# Nanobody substitutions against an SHSP domain-containing protein

The target is an SHSP domain-containing protein from Flammeovirga.

Target sequence: MSDVVNVLDTVNPLDAQVPMNVKEYAEGFTVEIVIPGVKKEDVEIAIDQNKLVVTYKHTEVEQEGVTYLKREFVGKDFKRSFTLPNNINVEGINASYDDGILSVVLPKNTPAEKKTIEIS

Starting nanobody, numbered sequentially along the chain: QVQLVESGGGVVQAGGSLRLSCAASGSDFKDNSMAWYRQAPGNVRRLVAAIGKLGNIINYEDSVRGRFTISRDNAENTVSLQMNSLKPEDTAIYYCNVISPDKRDKRPLFSWGQGTQVTVSS

A model of the two together, with the target as the first chain:
């Protein structure tokens, strides 16, 4: 049983509907968080002790001349924390945002390698 | 795409010092954390020291803490590792590294230099 499962046990009612994946590779992990329609500059990613903390503060946009006939989602603030796996190069944590998905890479201190000649 | 060239390795007696340097070119050096990894014969590569993009304080492997100092110069696009009080167990190939999300599947992508040999004789 991996420590990754424990990272996903932190659930906040406001965050219960934010879908995510945690993927493990030989090189490390990637956390994918589905947060469409945000500005990446409004997302904060921080390390607090042994936790990765992702925070988003929603900015409401006033709309004129619109009536919602159906509204199944609204923008909301969210905050998610994840316990980091052991053996993570914390300074190498990096993120990107594409197509409504925030991807956070968690590189290992000892990335596994295939039996191949290293190419530079 | 980033290109990394290490230099400064060599043979030194135990107790001596070396300064490794890594010149980076290509992609946005200043936007990425940098690290030194090392690989001793028969072992896997292991983190030695890492430094954040702003030059933040970094973690060192316990065995090098207090002896090694990582630093970066964003104006010159270089990262350095000052190694003091060298021991035979520090013998390894030292690699400079940048980590980024892989464009295709967002796995951690390690961009390595060619490495520089450090040999510490007793």

No experiment stands behind the structures or binding outcomes described here; all are predictions.

## CDR2 and the ring side chains of CDR3

With G52M installed, the nanobody is predicted to be an inferior binder. Binder G52, in CDR2, only grazes target E91, and the methionine variant cannot be placed on the target with any certainty. Glycine needs little room and allows backbone angles that other residues resist, so methionine may crowd the site or reshape the loop. The starting design remains the running best.

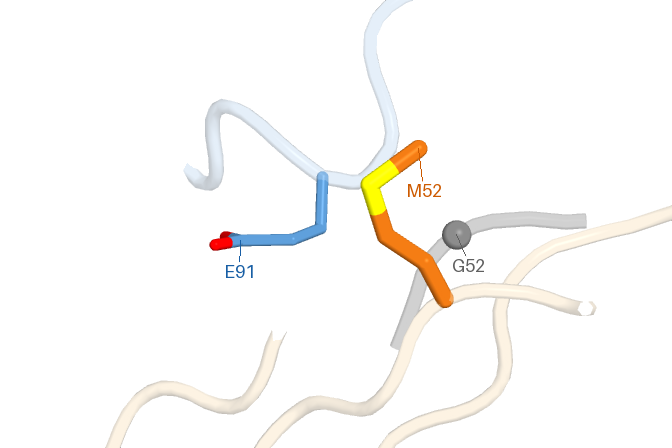
G52M is shown near target E91, with the old side chain in gray, the new one in orange and target residues in blue. These views use one predicted model apiece and draw its polar contacts as dashes; a bond that most other predictions lack is treated as absent in the text.

Variant P108G behaves in the calculations as a severely compromised binder. Binder P108, in CDR3, nestles among target Y25, E27, G28, F29, V105 and P107, whereas the glycine variant has no dependable binding position. Proline offers a compact nonpolar ring and a stiff backbone. Glycine gives up both, probably leaving a gap at the interface and a looser loop. The proline stays.

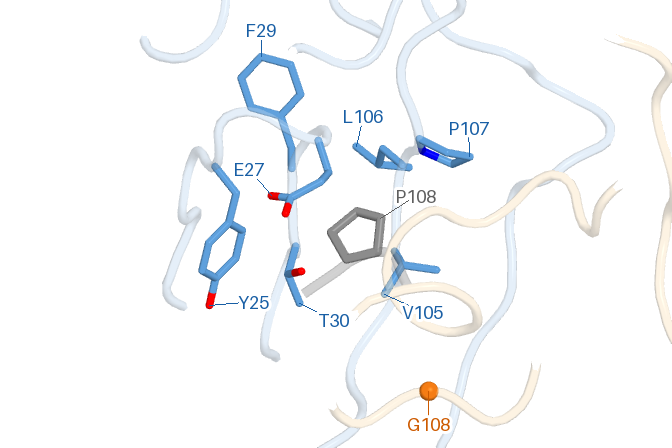
P108G is laid onto the earlier design's pose, among target Y25, E27, F29, V105 and P107.

The pair I57V and F110N is likely a major setback. Binder I57, in CDR2, merely brushes target E91, while F110, in CDR3, rests against target E27, P107 and P111. No reliable complex emerges for the variant. Aromatic rings fit well against prolines, and a small polar asparagine is a poor stand-in. That makes F110N the stronger suspect, although neither substitution is tested alone. Both are dropped.

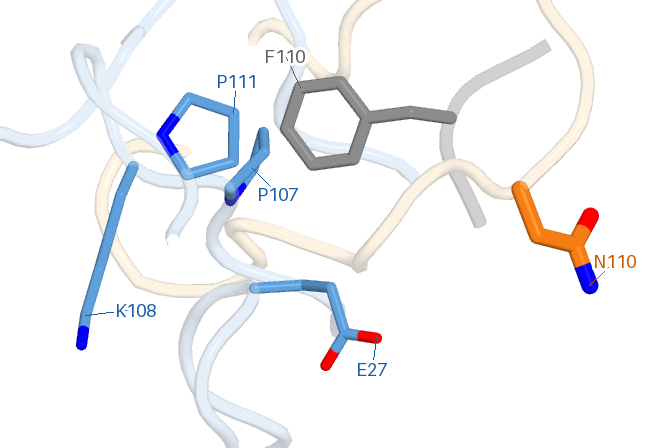
F110N is laid onto the earlier design's pose, near target E27, P107, K108 and P111.

## CDR2 around the target's V90–G92 helix

Let's talk about G55F and I57T, both in CDR2. Together they are predicted to help binding greatly. Binder G55 has no lasting contact with the target, but F55 settles against target I45, A46, I47, V90 and I93, a nonpolar patch well suited to an aromatic ring. At binder position 57, threonine's hydroxyl turns a glancing contact with target E91 into a hydrogen bond.

Nearby, binder L54 gains contact with target I93 and binder N59 with target E91, while the salt bridge from framework R45 to target E113 is lost. Covering the nonpolar patch is a plausible source of the gain, but the credit belongs to the pair. This design becomes the running best.

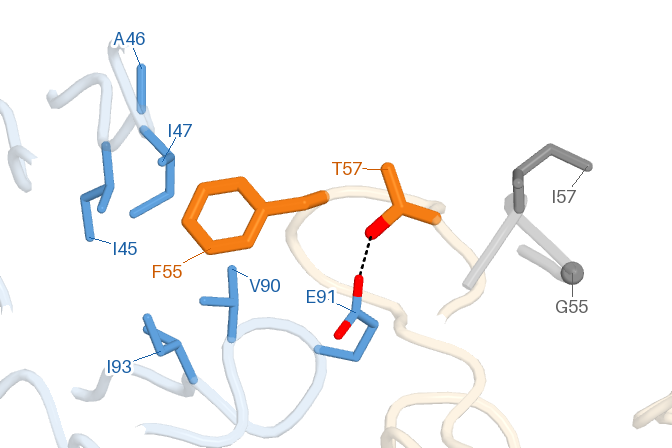
G55F and I57T are shown with target I45, A46, I47, V90, E91 and I93, the old binder laid onto the new pose.

Given K53R and T57I, the variant is expected to fall far short of the running best. Binder K53, in CDR2, only skims target E91, and T57 hydrogen-bonds to it. After the change, the binder's placement is uncertain. Isoleucine cannot make that hydrogen bond, and arginine's broader head may fit the loop less well than lysine's. Yet the starting design docks with I57, so isoleucine does not in itself rule out a complex, and the cause stays unresolved. K53 and T57 are kept.

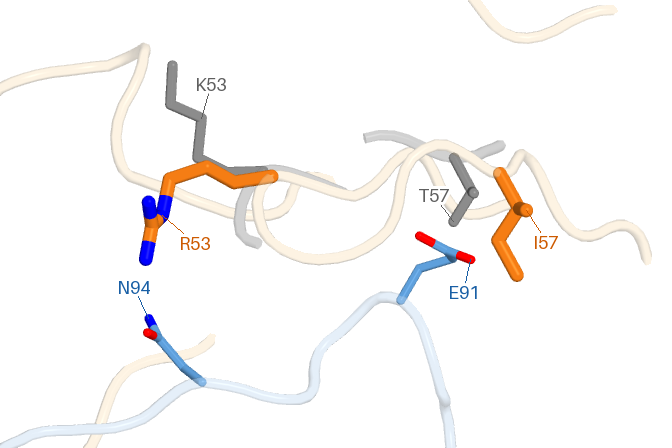
K53R and T57I are shown near target E91 and N94.

## The charged stretch of CDR3 and the helix contacts

With K106Y installed, the nanobody is predicted to be a far inferior binder. Binder K106, in CDR3, forms a salt bridge with target D98, lies against target S103 and shares a backbone hydrogen bond with target T30. The tyrosine variant yields no trustworthy arrangement. Lysine's flexible chain carries a positive charge to the aspartate, a job that a bulky neutral ring cannot do, which may account for the loss. The lysine stays.

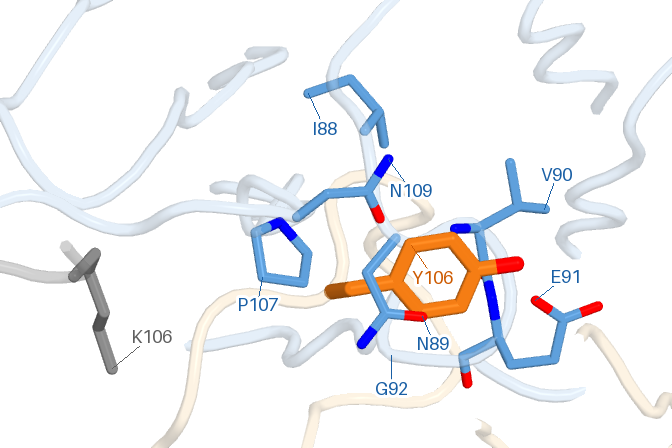
K106Y is laid onto the earlier design's pose, with target N89, V90, E91, G92, P107 and N109 among the residues drawn.

Variant S33P behaves as an improved binder in the predictions. In the running best, binder S33 of CDR1 makes only faint contact with target E91 and G92. Proline sits against target G92 and N94, and binder P101 in CDR3 extends its contacts to target A95 and S96. Having no side chain, target G92 leaves room for a ring to come close, and proline may also steady CDR1. S33P joins the running best.

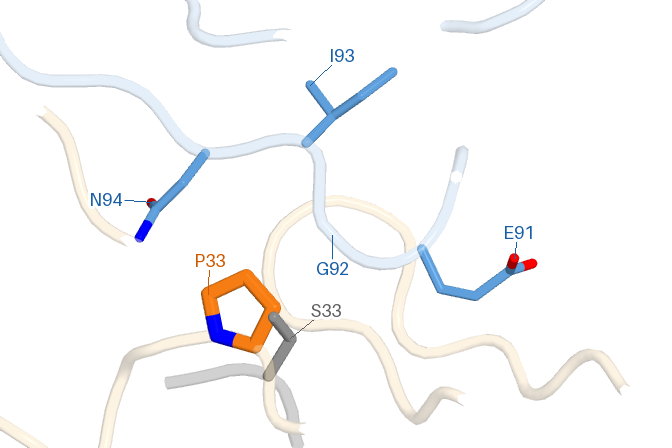
S33P is shown beside target E91, G92, I93 and N94.

The combination of A50R and R107I is likely a large setback. Binder A50, in CDR2, touches target E91. Binder R107, in CDR3, lies along target Y25 and forms a salt bridge with target E27. The variant has no well-defined docking position. An arginine at 50 could in principle pair with the glutamate, but it may be too large for a space that alanine fills. Isoleucine at 107 gives up the salt bridge. Either could be responsible, and neither is kept.

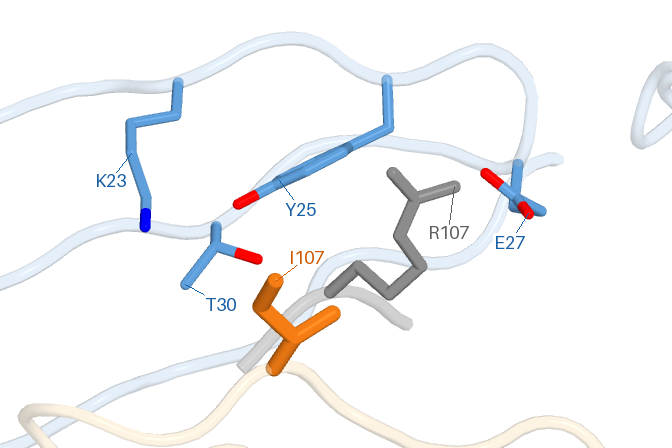
R107I is laid onto the earlier design's pose, near target K23, Y25, E27 and T30.

Let's talk about D105E. It leaves predicted binding about the same. Binder D105, in CDR3, makes backbone hydrogen bonds with target K23 and Y25, and E105 does likewise. Because these bonds involve the main chain and the negative charge is preserved, an extra methylene seems to matter little. The running best keeps D105.

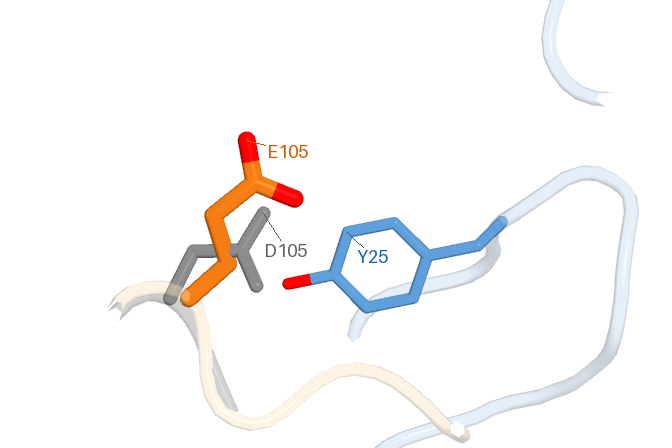
D105E is shown next to target Y25.

Given T57S and R107K, the variant is expected to roughly equal the running best. Binder K107 reproduces arginine's contact with target Y25 and its salt bridge with target E27, suggesting that either long, positive side chain serves. Binder S57 loses threonine's hydrogen bond to target E91 and only brushes it. That bond therefore looks dispensable here, unless the lysine offsets its loss. Neither substitution is carried forward.

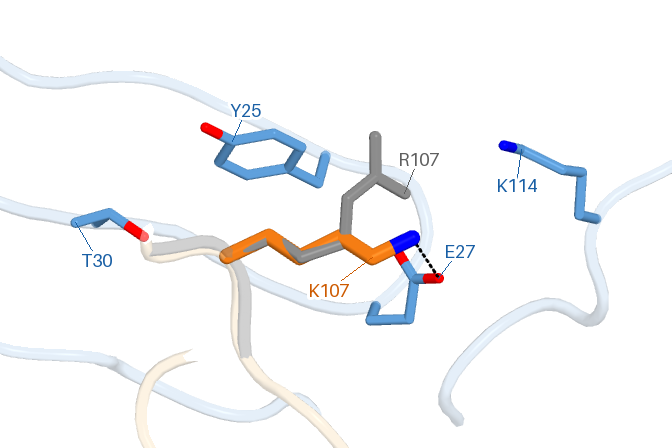
R107K is shown with target Y25, E27, T30 and K114.

## Along the target's N94–S96 strand

With P101I installed, the nanobody is predicted to be an equivalent binder. Binder P101, in CDR3, covers target N94, A95, S96 and V105, and isoleucine covers the same residues. Framework Y37 loses its hydrogen bond to target N89 at no evident cost. Nonpolar coverage of this surface appears to matter more than proline's ring as such. The running best retains P101.

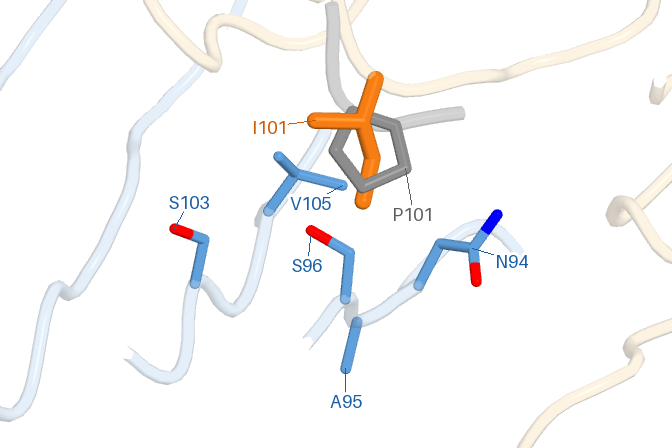
P101I is shown against target N94, A95, S96, S103 and V105.

Variant L54M is modelled as a binder on a par with the running best. Binder L54, in CDR2, leans on target I45, I93 and N94. Methionine keeps I45 and N94 and trades I93 for A95. The two side chains are nonpolar and similar in size, so they probably bury a comparable surface at the edge of the patch occupied by binder F55. L54 stays.

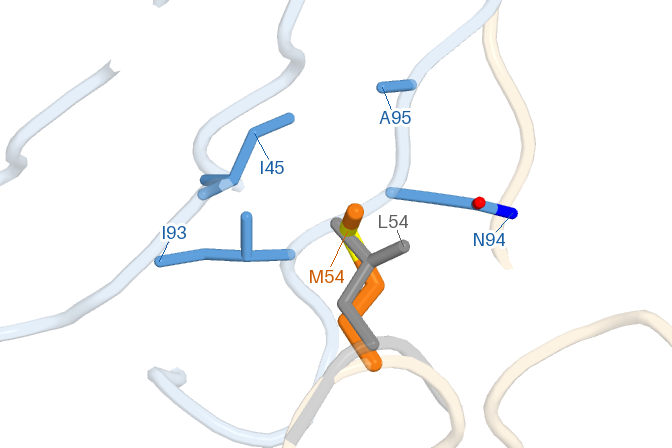
L54M is shown with target I45, I93, N94 and A95.

The pair P33T and P101L is likely a severe setback. Binder T33 still meets target G92 but no longer target N94. Binder L101 holds on to target S96 and V105 but loses N94 and A95. Binder N32 also loses its hydrogen bond to target N94, binder L54 its contact with the same residue, and binder P108 its contact with target F29.

The losses cluster at target N94, which suggests that all three CDRs ease away from this strand. Since isoleucine is tolerated at 101, leucine's different branching, the removal of P33, or both may be at fault. Both prolines are retained.

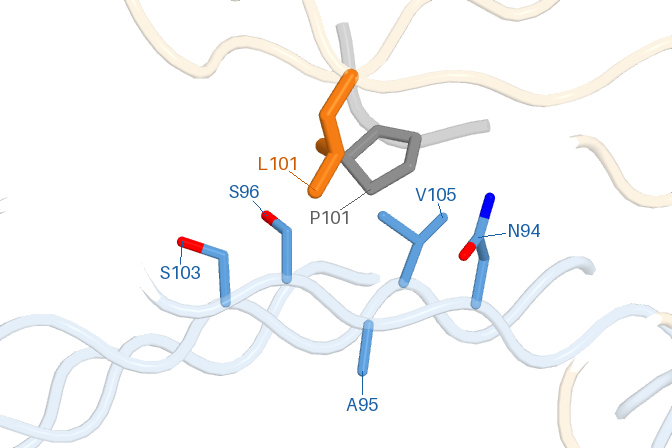
P101L is shown near target N94, A95, S96, S103 and V105.

## The base and tip of CDR3 and the start of CDR2

Let's talk about N97S. It is predicted to help binding. Binder position 97, at the base of CDR3, makes no persistent contact with the target as either asparagine or serine, so the contacts do not explain the gain. The smaller side chain may let the loop settle more favorably, but that is conjecture. N97S enters the running best.

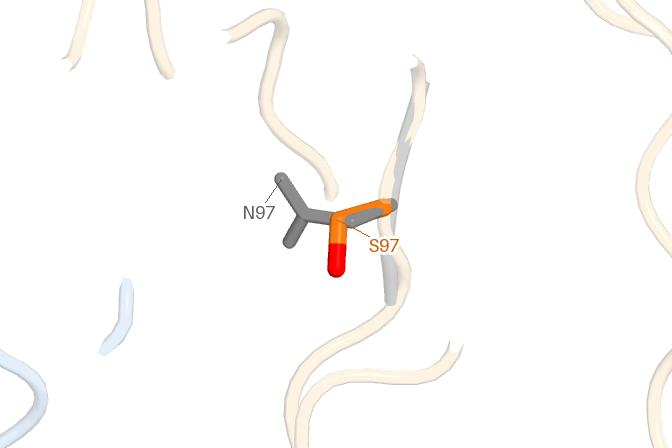
N97S is shown with no target residue close enough to be drawn.

Given R107D, the variant is expected to trail the running best by a wide margin. Binder R107 has its contact with target Y25 and its salt bridge with target E27, whereas D107 holds no stable contact at all. Binder A50 also loses target E91, binder F55 loses target I45 and binder P101 loses target V105, although binder I99 picks up target G92.

Aspartate is short and has the same charge as target E27, so repulsion and lost reach may shift the whole binder. This reading fits the tolerated design containing K107 and the much poorer one containing I107. The arginine stays.

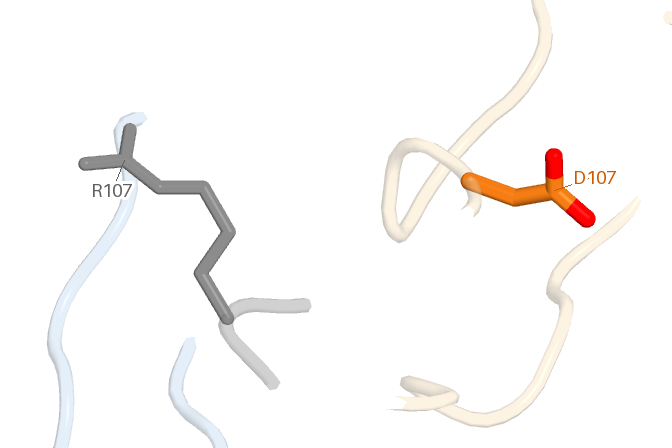
R107D is shown with the old binder laid onto the new pose and no target residue near enough to be drawn.

With A50L installed, the nanobody is predicted to be a much weaker binder. Binder A50 touches target E91, and leucine reaches G92 as well. However, framework Y37 loses its hydrogen bonds to target N89 and the K108 backbone, along with its snug contact with target N109. It bonds to the N109 backbone instead, and binder D105 comes to rest against target Y25.

The larger side chain probably pushes on the helix and unsettles the neighboring framework contacts, so added contact at one position need not improve the whole. The poor prediction for the design containing R50 is consistent with a size limit. A50 is kept.

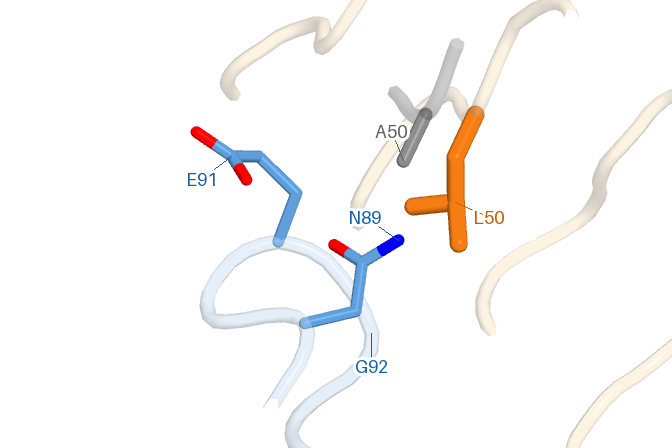
A50L is shown beside target N89, E91 and G92.

## The whole interface

The best design overall carries S33P, G55F, I57T and N97S. It is predicted to bind far better than the starting nanobody, and its interface is modelled with confidence.

Final sequence: QVQLVESGGGVVQAGGSLRLSCAASGSDFKDNPMAWYRQAPGNVRRLVAAIGKLFNTINYEDSVRGRFTISRDNAENTVSLQMNSLKPEDTAIYYCSVISPDKRDKRPLFSWGQGTQVTVSS

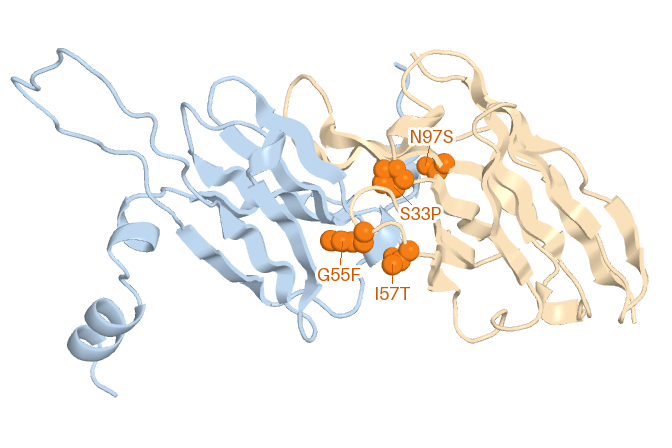
The final complex is shown with the target in pale blue, the binder in pale orange and side chains that differ from the start as orange spheres.

## What this target wants from a binder

In CDR3, the predictions favor positive side chains facing the target's acids: lysine at binder position 106 for target D98, and arginine or lysine at 107 for target E27 and Y25. They favor proline at binder position 108, amid target Y25, F29, V105 and P107, and probably an aromatic ring at 110 against target P107 and P111. Proline or isoleucine suits binder position 101, and either acidic residue suits 105. Serine is preferred to asparagine at 97, for reasons the contacts do not reveal.

In CDR1 and CDR2, the predictions favor covering the target's nonpolar patch around I45, I47, V90 and I93 with binder F55, flanked by leucine or methionine at 54. Threonine or serine serves at binder position 57, near target E91. Binder P33 and N32 hold the region of target G92 and N94, and binder positions 50 and 52 appear best left small.

The framework also carries part of the modelled interface. Binder Y37, V44, R46, L47 and W112 meet target N89 and the K108–P111 loop, and the final design has the salt bridge from binder R45 to target E113. None of these binder residues is varied, so their side-chain preferences are unknown.

The predictions argue against bulk at binder positions 50 and 52, tyrosine at 106, a negative charge at 107 and glycine at 108. More tentatively, they discourage a small polar residue at 110 and substitutions that draw the loops away from target N94.